User: What surface does this 75-residue minibinder cover on its target, the bacterial AmmeMemoRadiSam system protein A?

Target: MIASVPSKTPEQNAMPVENKNFLPVDPLNQSLLLKLARDSIRCYLATGREALVESSHFPPSLQQDAACFVSLHIKGKLRGCIGTTHAYRPLVHDVVHNAHAAAFEDPRFPRVKREEEPELHIEISILTTPQPLCFTSEKDLLEQLRPGEDGLIIQEGVHRATFLPAVWNSLPDKKDFLQQLKLKAGLGTNHWSDRIEAWRYKTITFSE

Starting binder: MLLVVRAPGGYYFVKFEGRIALVPRSELERLRRARSEDELERLFDEILMAYGPDDLRAKLSNPAFARAYAAIRRR

The two are predicted to dock like this:
């Protein structure tokens, strides 16, 4: 993996890390995805069933596998948030499901009701492919984190959690950020072991 | 008003204004020390950002967590 490869020309010393994050979903496609998320919620409110989507009816870029989070707010406060941390289905399918789940399957909140639906503000975050981090200790991991930029996934066995990059706005200190992520994964704040794995990613975020 | 139901493994379900989180004892104690409803609201918002749905959904497959969750939902 990180097999090190040093041999670079001077011009490549200035090259940024290759970012496969593609960019950006253009404004029309962003609008299509936001409408799709809202229609998913409306479909369940009207019929009691999760919407079906045919990916071939959407532009090709939206048919590619990608992972997203759908966040719902009402009057500026979180109302639900569900997402996928690893791409395994077309983006339009992931948006439809995660919108439904954020509204109706987030156990931290009551199910969204019909009268709440017009008050929802929908935000979608599309994740770049997570890249594994290589670290030899908790201190080493902390030193590699980039506040304000990194989405972070940690995992040890069945204990897995993810923070989107936006969480840095509330937890700007690296130690606090990692401690809270460990708590979210069901681990202790001072817990550490050699079995912990981590990945970083970025997001492309847009909202209504 | 903050509602609390004990869950397995040293965890507690807490509920405030219809929102539920599963937290360790240390976070419950932070919530109990709040001196105003505004402070409790801010602390609860922090907890919701930190304690997301994935681990909670996984724990709810355990019947003891599910019973505690049902209990706090009813209140």
């Amino acid at each position: 993996m990180i097999a090190s490869v040093p041999s670079k020309t001077p011009e490549q010393n200035a090259m940024p890390v290759e970012n496969k994050n593609f960019l950006p979903v253009d404004p029309l496609n962003q609008s299509l995805l936001l409408k799709l998320a809202r229609d998913s919620i409306r479909c369940y409110l009207a019929t009691g069933r999760e919407a079906l989507v045919e990916s071939s009816h959407f532009p090709p870029s939206l048919q590619q596998d990608a992972a997203c989070f759908v966040s719902l707010h009402i009057k500026g406060k979180l109302r639900g948030c569900i997402g996928t941390t690893h791409a395994y289905r077309p983006l339009v399918h992931d948006v439809v499901h995660n919108a439904h789940a954020a509204a109706f399957e987030d156990p931290r909140f009551p199910r969204v009701k019909r009268e709440e639906e017009p008050e929802l503000h929908i935000e979608i975050s599309i994740l770049t492919t997570p890249q594994p981090l290589c670290f030899t200790s908790e201190k080493d991991l902390l030193e590699q984190l980039r506040p304000g930029e990194d989405g972070l996934i940690i995992q040890e066995g069945v204990h897995r959690a993810t923070f989107l990059p936006a969480v840095w706005n509330s937890l700007p200190d690296k130690k606090d950020f990692l401690q809270q992520l460990k708590l979210k994964a069901g681990l202790g704040t001072n817990h550490w072991s050699d079995r912990i794995e981590a990945w970083r990613y970025k997001t492309i975020t847009f909202s209504e | 008003m903050l509602l609390v139901v004990r869950a397995p493994g040293g965890y507690y379900f807490v509920k405030f204004e219809g929102r539920i989180a599963l937290v360790p004892r240390s976070e419950l104690e932070r919530l109990r020390r709040a001196r105003s409803e505004d402070e409790l609201e801010r602390l609860f918002d922090e907890i919701l950002m930190a304690y997301g749905p994935d681990d909670l959904r996984a724990k709810l497959s355990n019947p003891a967590f599910a019973r505690a969750y049902a209990a706090i939902r009813r209140r």

Model: It covers the target loop carrying P107, R108 and F109, along with strand residues K77 and I82 and a helix around L183. Every structure and binding change here is a computer prediction, and none is measured.

User: Taking that binder as the baseline, would E41Q make it hold the target more firmly?

Model: No, less firmly, by the prediction. E41, in the binder's second helix, forms a salt bridge with target K77. Glutamine still touches the lysine but has no charge, which probably explains the loss. The baseline stays.

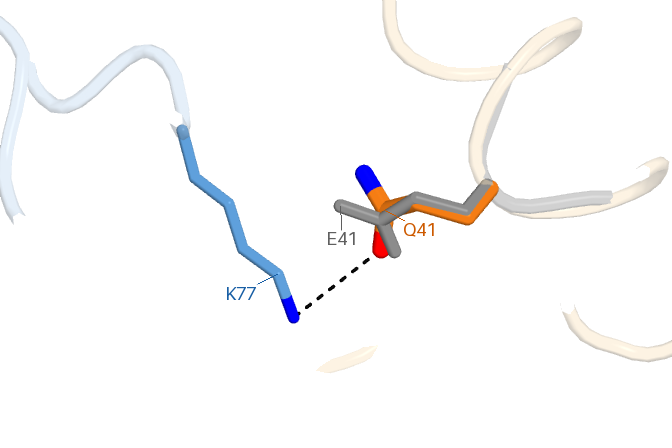
E41Q beside target K77, with the old binder overlaid on the new pose, the old side chain gray, the new orange and the target blue. In every panel, a dashed line is a polar contact in that particular model; the text goes by what most predictions agree on, which may be fewer bonds.

User: Is D45L predicted to strengthen or weaken binding?

Model: It is predicted to weaken it, so D45 stays. One helical turn from E41, this aspartate also pairs with target K77, while leucine finds no lasting partner. Binder I20 gains contact with target R108, apparently too little to compensate.

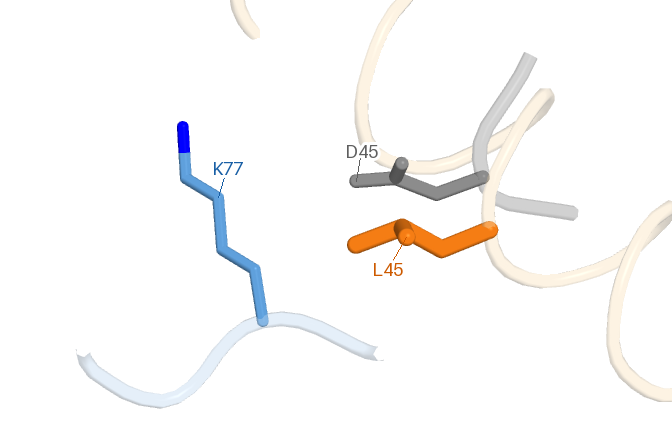
D45L with target K77.

User: Would you expect P53A to destabilise the complex?

Model: No, it is expected to stabilise it, and this design becomes the baseline. Proline, in the binder's third helix, rests against target I82. Alanine only grazes C81, I82, D106, P107 and R108. A small side chain may simply fit this spot more easily.

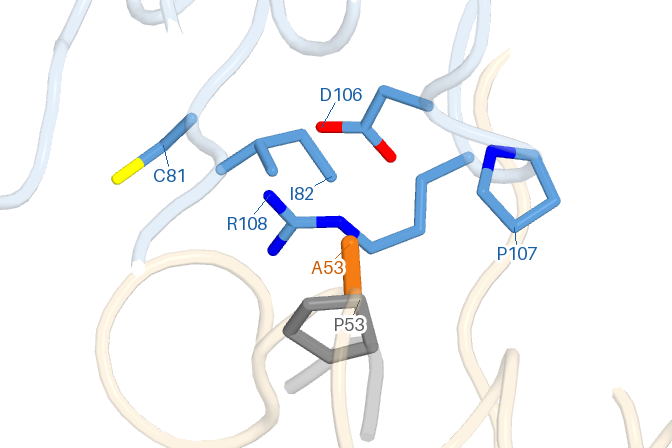
P53A among target C81, I82, D106, P107 and R108.

User: Would Y11F together with A53P give a firmer hold?

Model: No, the predicted hold is weaker, and neither is kept. In the baseline, Y11 on the binder's second strand hydrogen-bonds to the backbone of target G186, which phenylalanine cannot do. Binder A50 also loses its backbone hydrogen bond to target K184. Proline, now against target I82 and R108, already fares worse than alanine on its own, so the share due to Y11F is unclear.

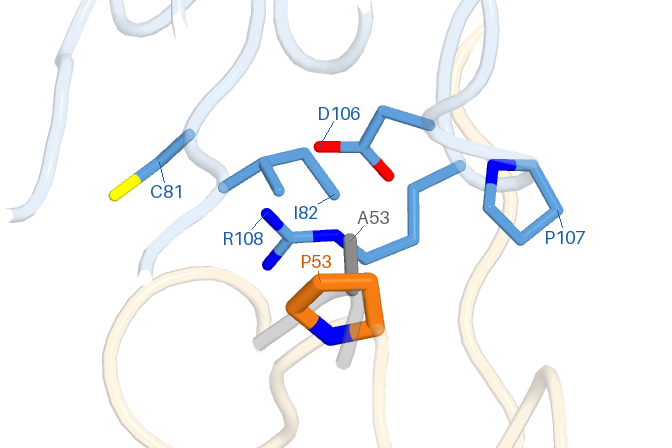
A53P among target C81, I82, D106, P107 and R108.

User: Does A53K strengthen or weaken predicted binding?

Model: It is predicted to weaken it, so alanine remains. Lysine presses against target C81, I82 and R108, which alanine merely brushes. Its bulk, and its positive charge so near R108, are both plausible costs.

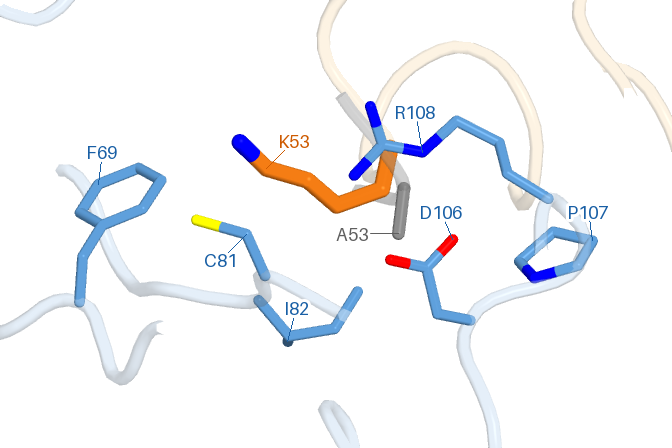
A53K with target F69, C81, I82, D106, P107 and R108.

User: Is L60I likely to destabilise the complex?

Model: No, computed stability is about the same, and the baseline keeps L60. This third-helix leucine lies against target P107. Isoleucine does not maintain that contact, suggesting it contributes little.

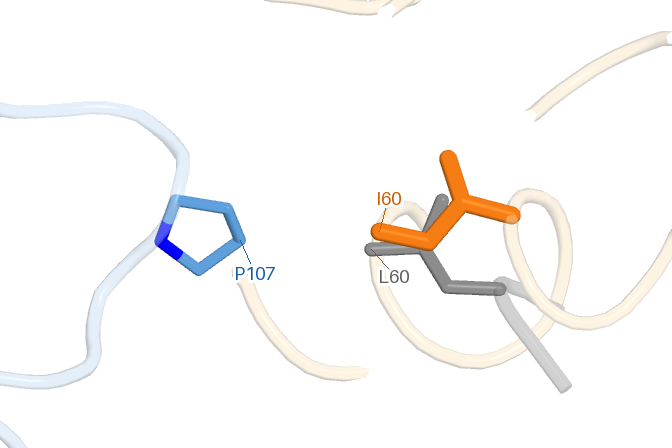
L60I with target P107.

User: With G52T, would the binder hold on more firmly?

Model: Yes, the prediction is firmer, and T52 enters the baseline. In this loop just before the binder's third helix, both glycine and threonine only skim target R108 and K184. Binder L60 meanwhile loses touch with target P107. These contacts do not explain the gain.

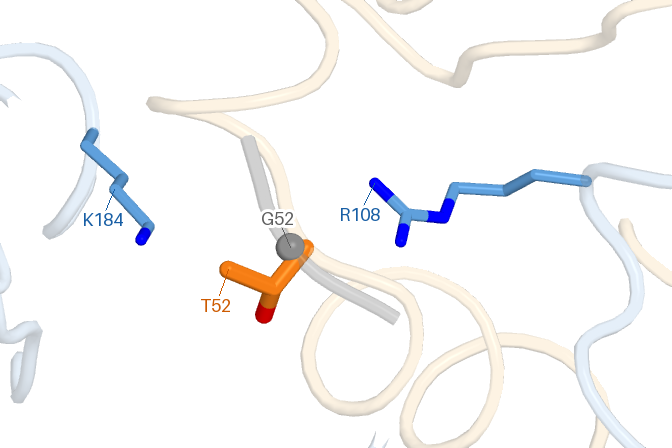
G52T near target R108 and K184.

User: Do Y11T and L48I together strengthen or weaken binding?

Model: They are predicted to weaken it greatly, and both are dropped. Threonine loses the faint contact Y11 now makes with target K184. In the second helix, isoleucine preserves leucine's backbone hydrogen bond to target R108 and its packing with R108 and F109, and adds L78. Binder L60 also returns to target P107. The contacts do not account for so large a loss, and neither change can be blamed alone.

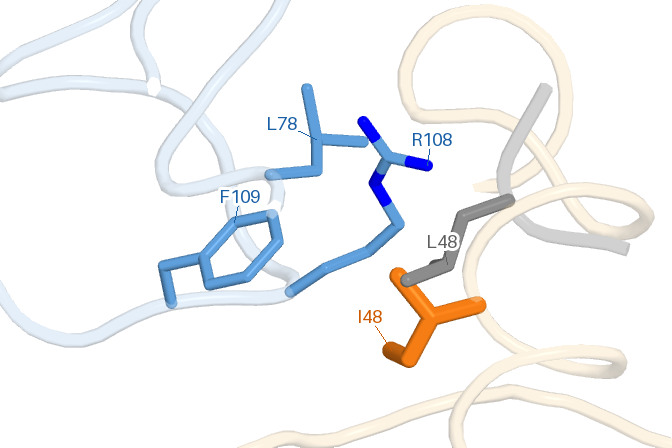
L48I with target L78, R108 and F109.

User: Would you expect E27Q with A50L to destabilise the complex?

Model: No, the modelled complex is more stable, so both join the baseline. In the binder's first helix, Q27 hydrogen-bonds to target Q180, which glutamate hardly reaches. In the second, L50 keeps alanine's contact with target F163 and backbone bond to K184, and extends to V167 and L171. Covering that nonpolar patch could help, as could the new hydrogen bond, but their effects are not separated.

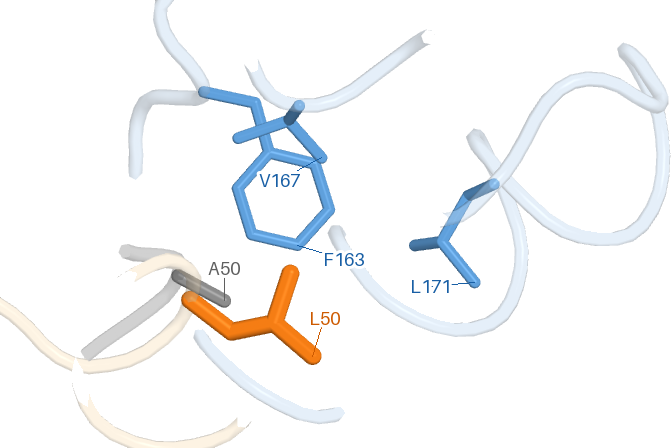
A50L with target F163, V167 and L171.

User: Would E46L tighten the binder's hold?

Model: No, the predicted hold is about as firm as before, and E46 stays. This second-helix glutamate sits against target S170, while leucine scarcely meets it. Close contact there seems dispensable.

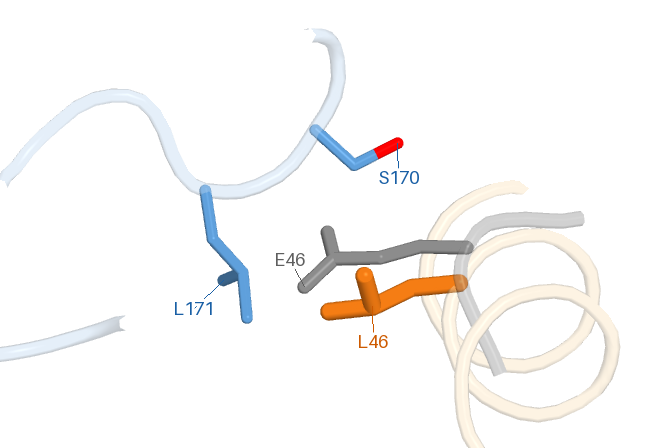
E46L near target S170 and L171.

User: Is A53E predicted to strengthen or weaken binding?

Model: Predicted binding weakens, so the baseline stands. Glutamate turns alanine's light touches on target I82, D106 and P107 into fuller contacts. Binder R57 leaves target I82 and hydrogen-bonds to the backbone of E105, while binder D55 meets target K184. Proline, lysine and glutamate all trail alanine, which points to limited room more than to a particular charge.

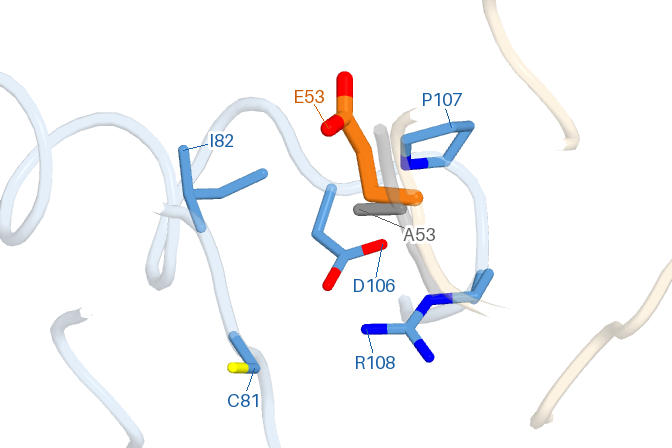
A53E among target C81, I82, D106, P107 and R108.

User: Should M49I destabilise the complex?

Model: No, stability is expected to stay about the same, and M49 is retained. From the second helix, methionine brushes target A166 and V167, whereas isoleucine brushes V167 and S170. Neither nonpolar side chain appears to supply much of the interface.

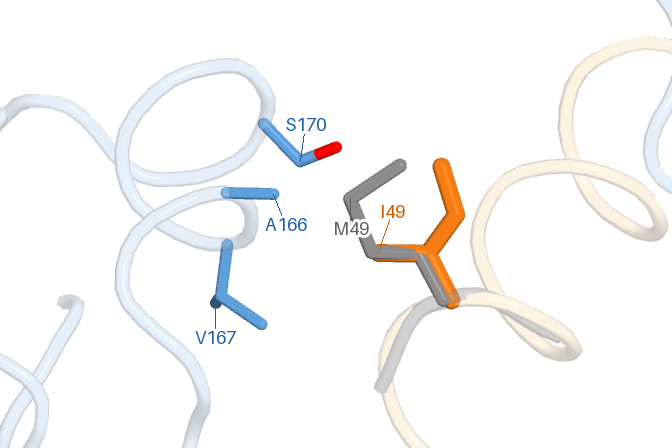
M49I near target A166, V167 and S170.

User: Would a design with D45E and L56M hold more firmly?

Model: No, about as firmly in the prediction, so neither carries forward. E45 keeps the negative charge but loses the salt bridge, only grazing target K77 and L78. In the third helix, M56 adds target R108 to leucine's contact with P107. Binder L60 also regains P107, and binder R19 no longer sits near the similarly positive K77. Gains and losses may cancel.

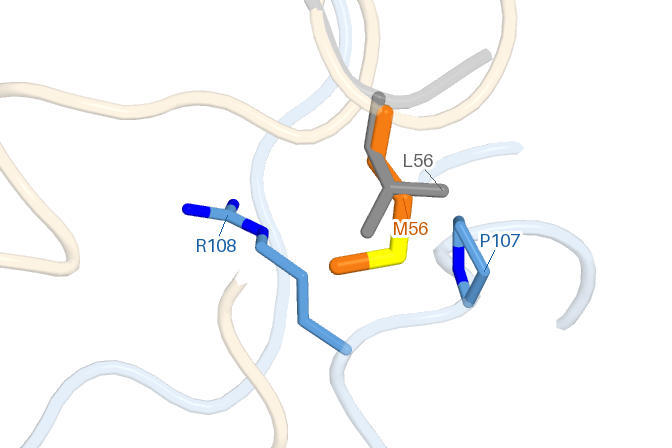
L56M with target P107 and R108.

User: Does T52G strengthen or weaken binding?

Model: Neither, as predicted binding stays about level, and the baseline keeps T52. Glycine skims target R108 and K184 just as threonine does. Binder R57 gains a salt bridge with target E105, and binder L60 meets target P107. Threonine's earlier advantage may therefore depend on the rest of the sequence.

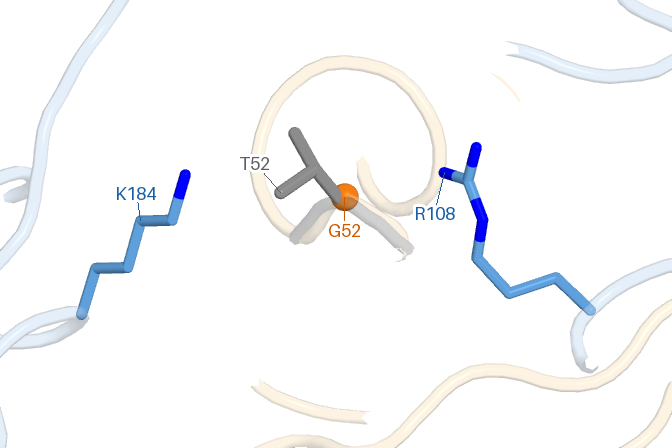
T52G near target R108 and K184.

User: Would you expect D54M to destabilise the complex?

Model: No, modelled stability is much the same, so D54 remains. This third-helix aspartate lightly touches target F69, I82 and G83, while methionine settles against T85. The new contact brings no evident net benefit.

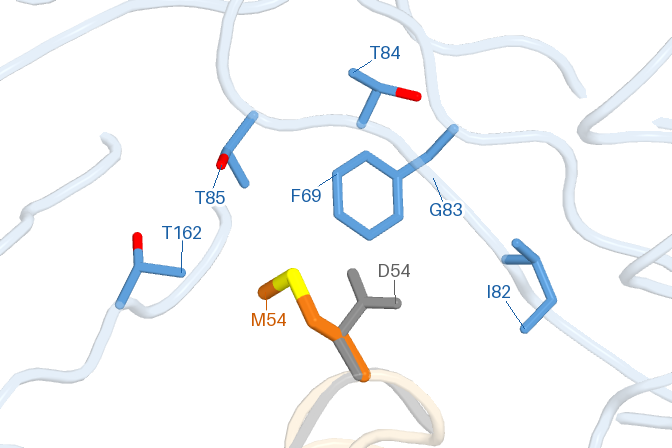
D54M with target F69, I82, G83, T84, T85 and T162.

User: With L50M, would the binder hold on more firmly?

Model: No, the computed hold is about the same, and L50 stays. Methionine keeps target F163, L171 and the backbone bond to K184, trading V167 for Q180. Binder E41 also gains packing against target K77. Either sizeable nonpolar side chain seems to suit position 50.

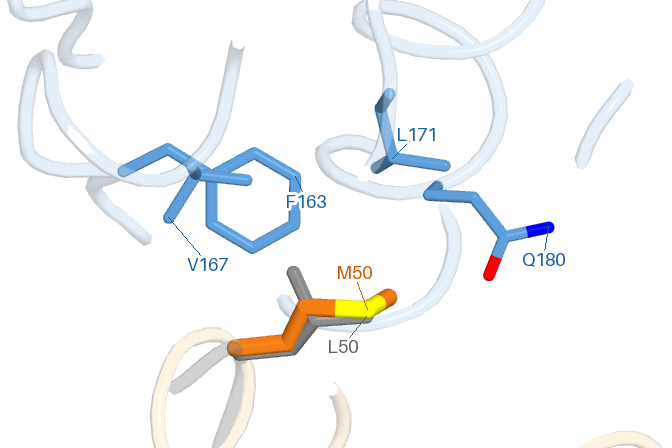
L50M with target F163, V167, L171 and Q180.

User: Which design is best overall?

Model: The one carrying E27Q, A50L, G52T and P53A. Its predicted binding is far better than the starting binder's, and its interface is modelled with confidence.

Final binder: MLLVVRAPGGYYFVKFEGRIALVPRSQLERLRRARSEDELERLFDEILMLYTADDLRAKLSNPAFARAYAAIRRR

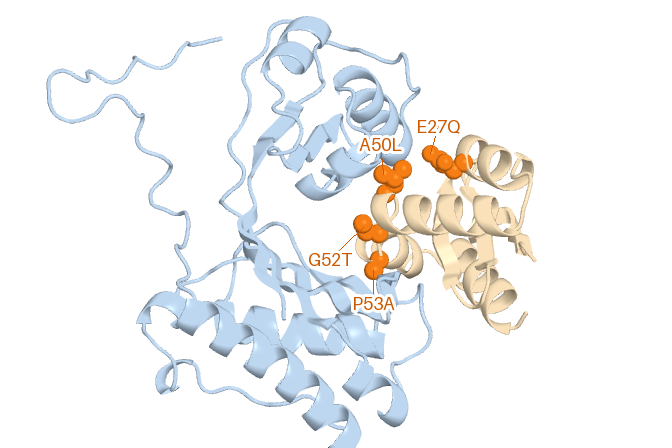
The final complex, with the target pale blue, the binder pale orange and side chains that differ from the start as orange spheres.

User: What does this target want from a binder?

Model: The predictions favor acidic side chains at binder positions 41 and 45, facing target K77, and a small one, alanine, at 53. They favor leucine or methionine at 50, against the target's F163 and L171, together with glutamine at 27 beside target Q180. Threonine at 52 helps in one setting and makes little difference in another.

The target's P107 to F109 loop is held by hydrogen bonds from binder I20, L48, Y51 and Y69, with packing from R19, L48, L56 and R57, although none of these positions is changed alone. Positions 46, 49, 54 and 60 tolerate the substitutions tried without improving.

The predictions argue against removing the charge at 41 or 45, placing proline or a long charged side chain at 53, and especially combining Y11T with L48I.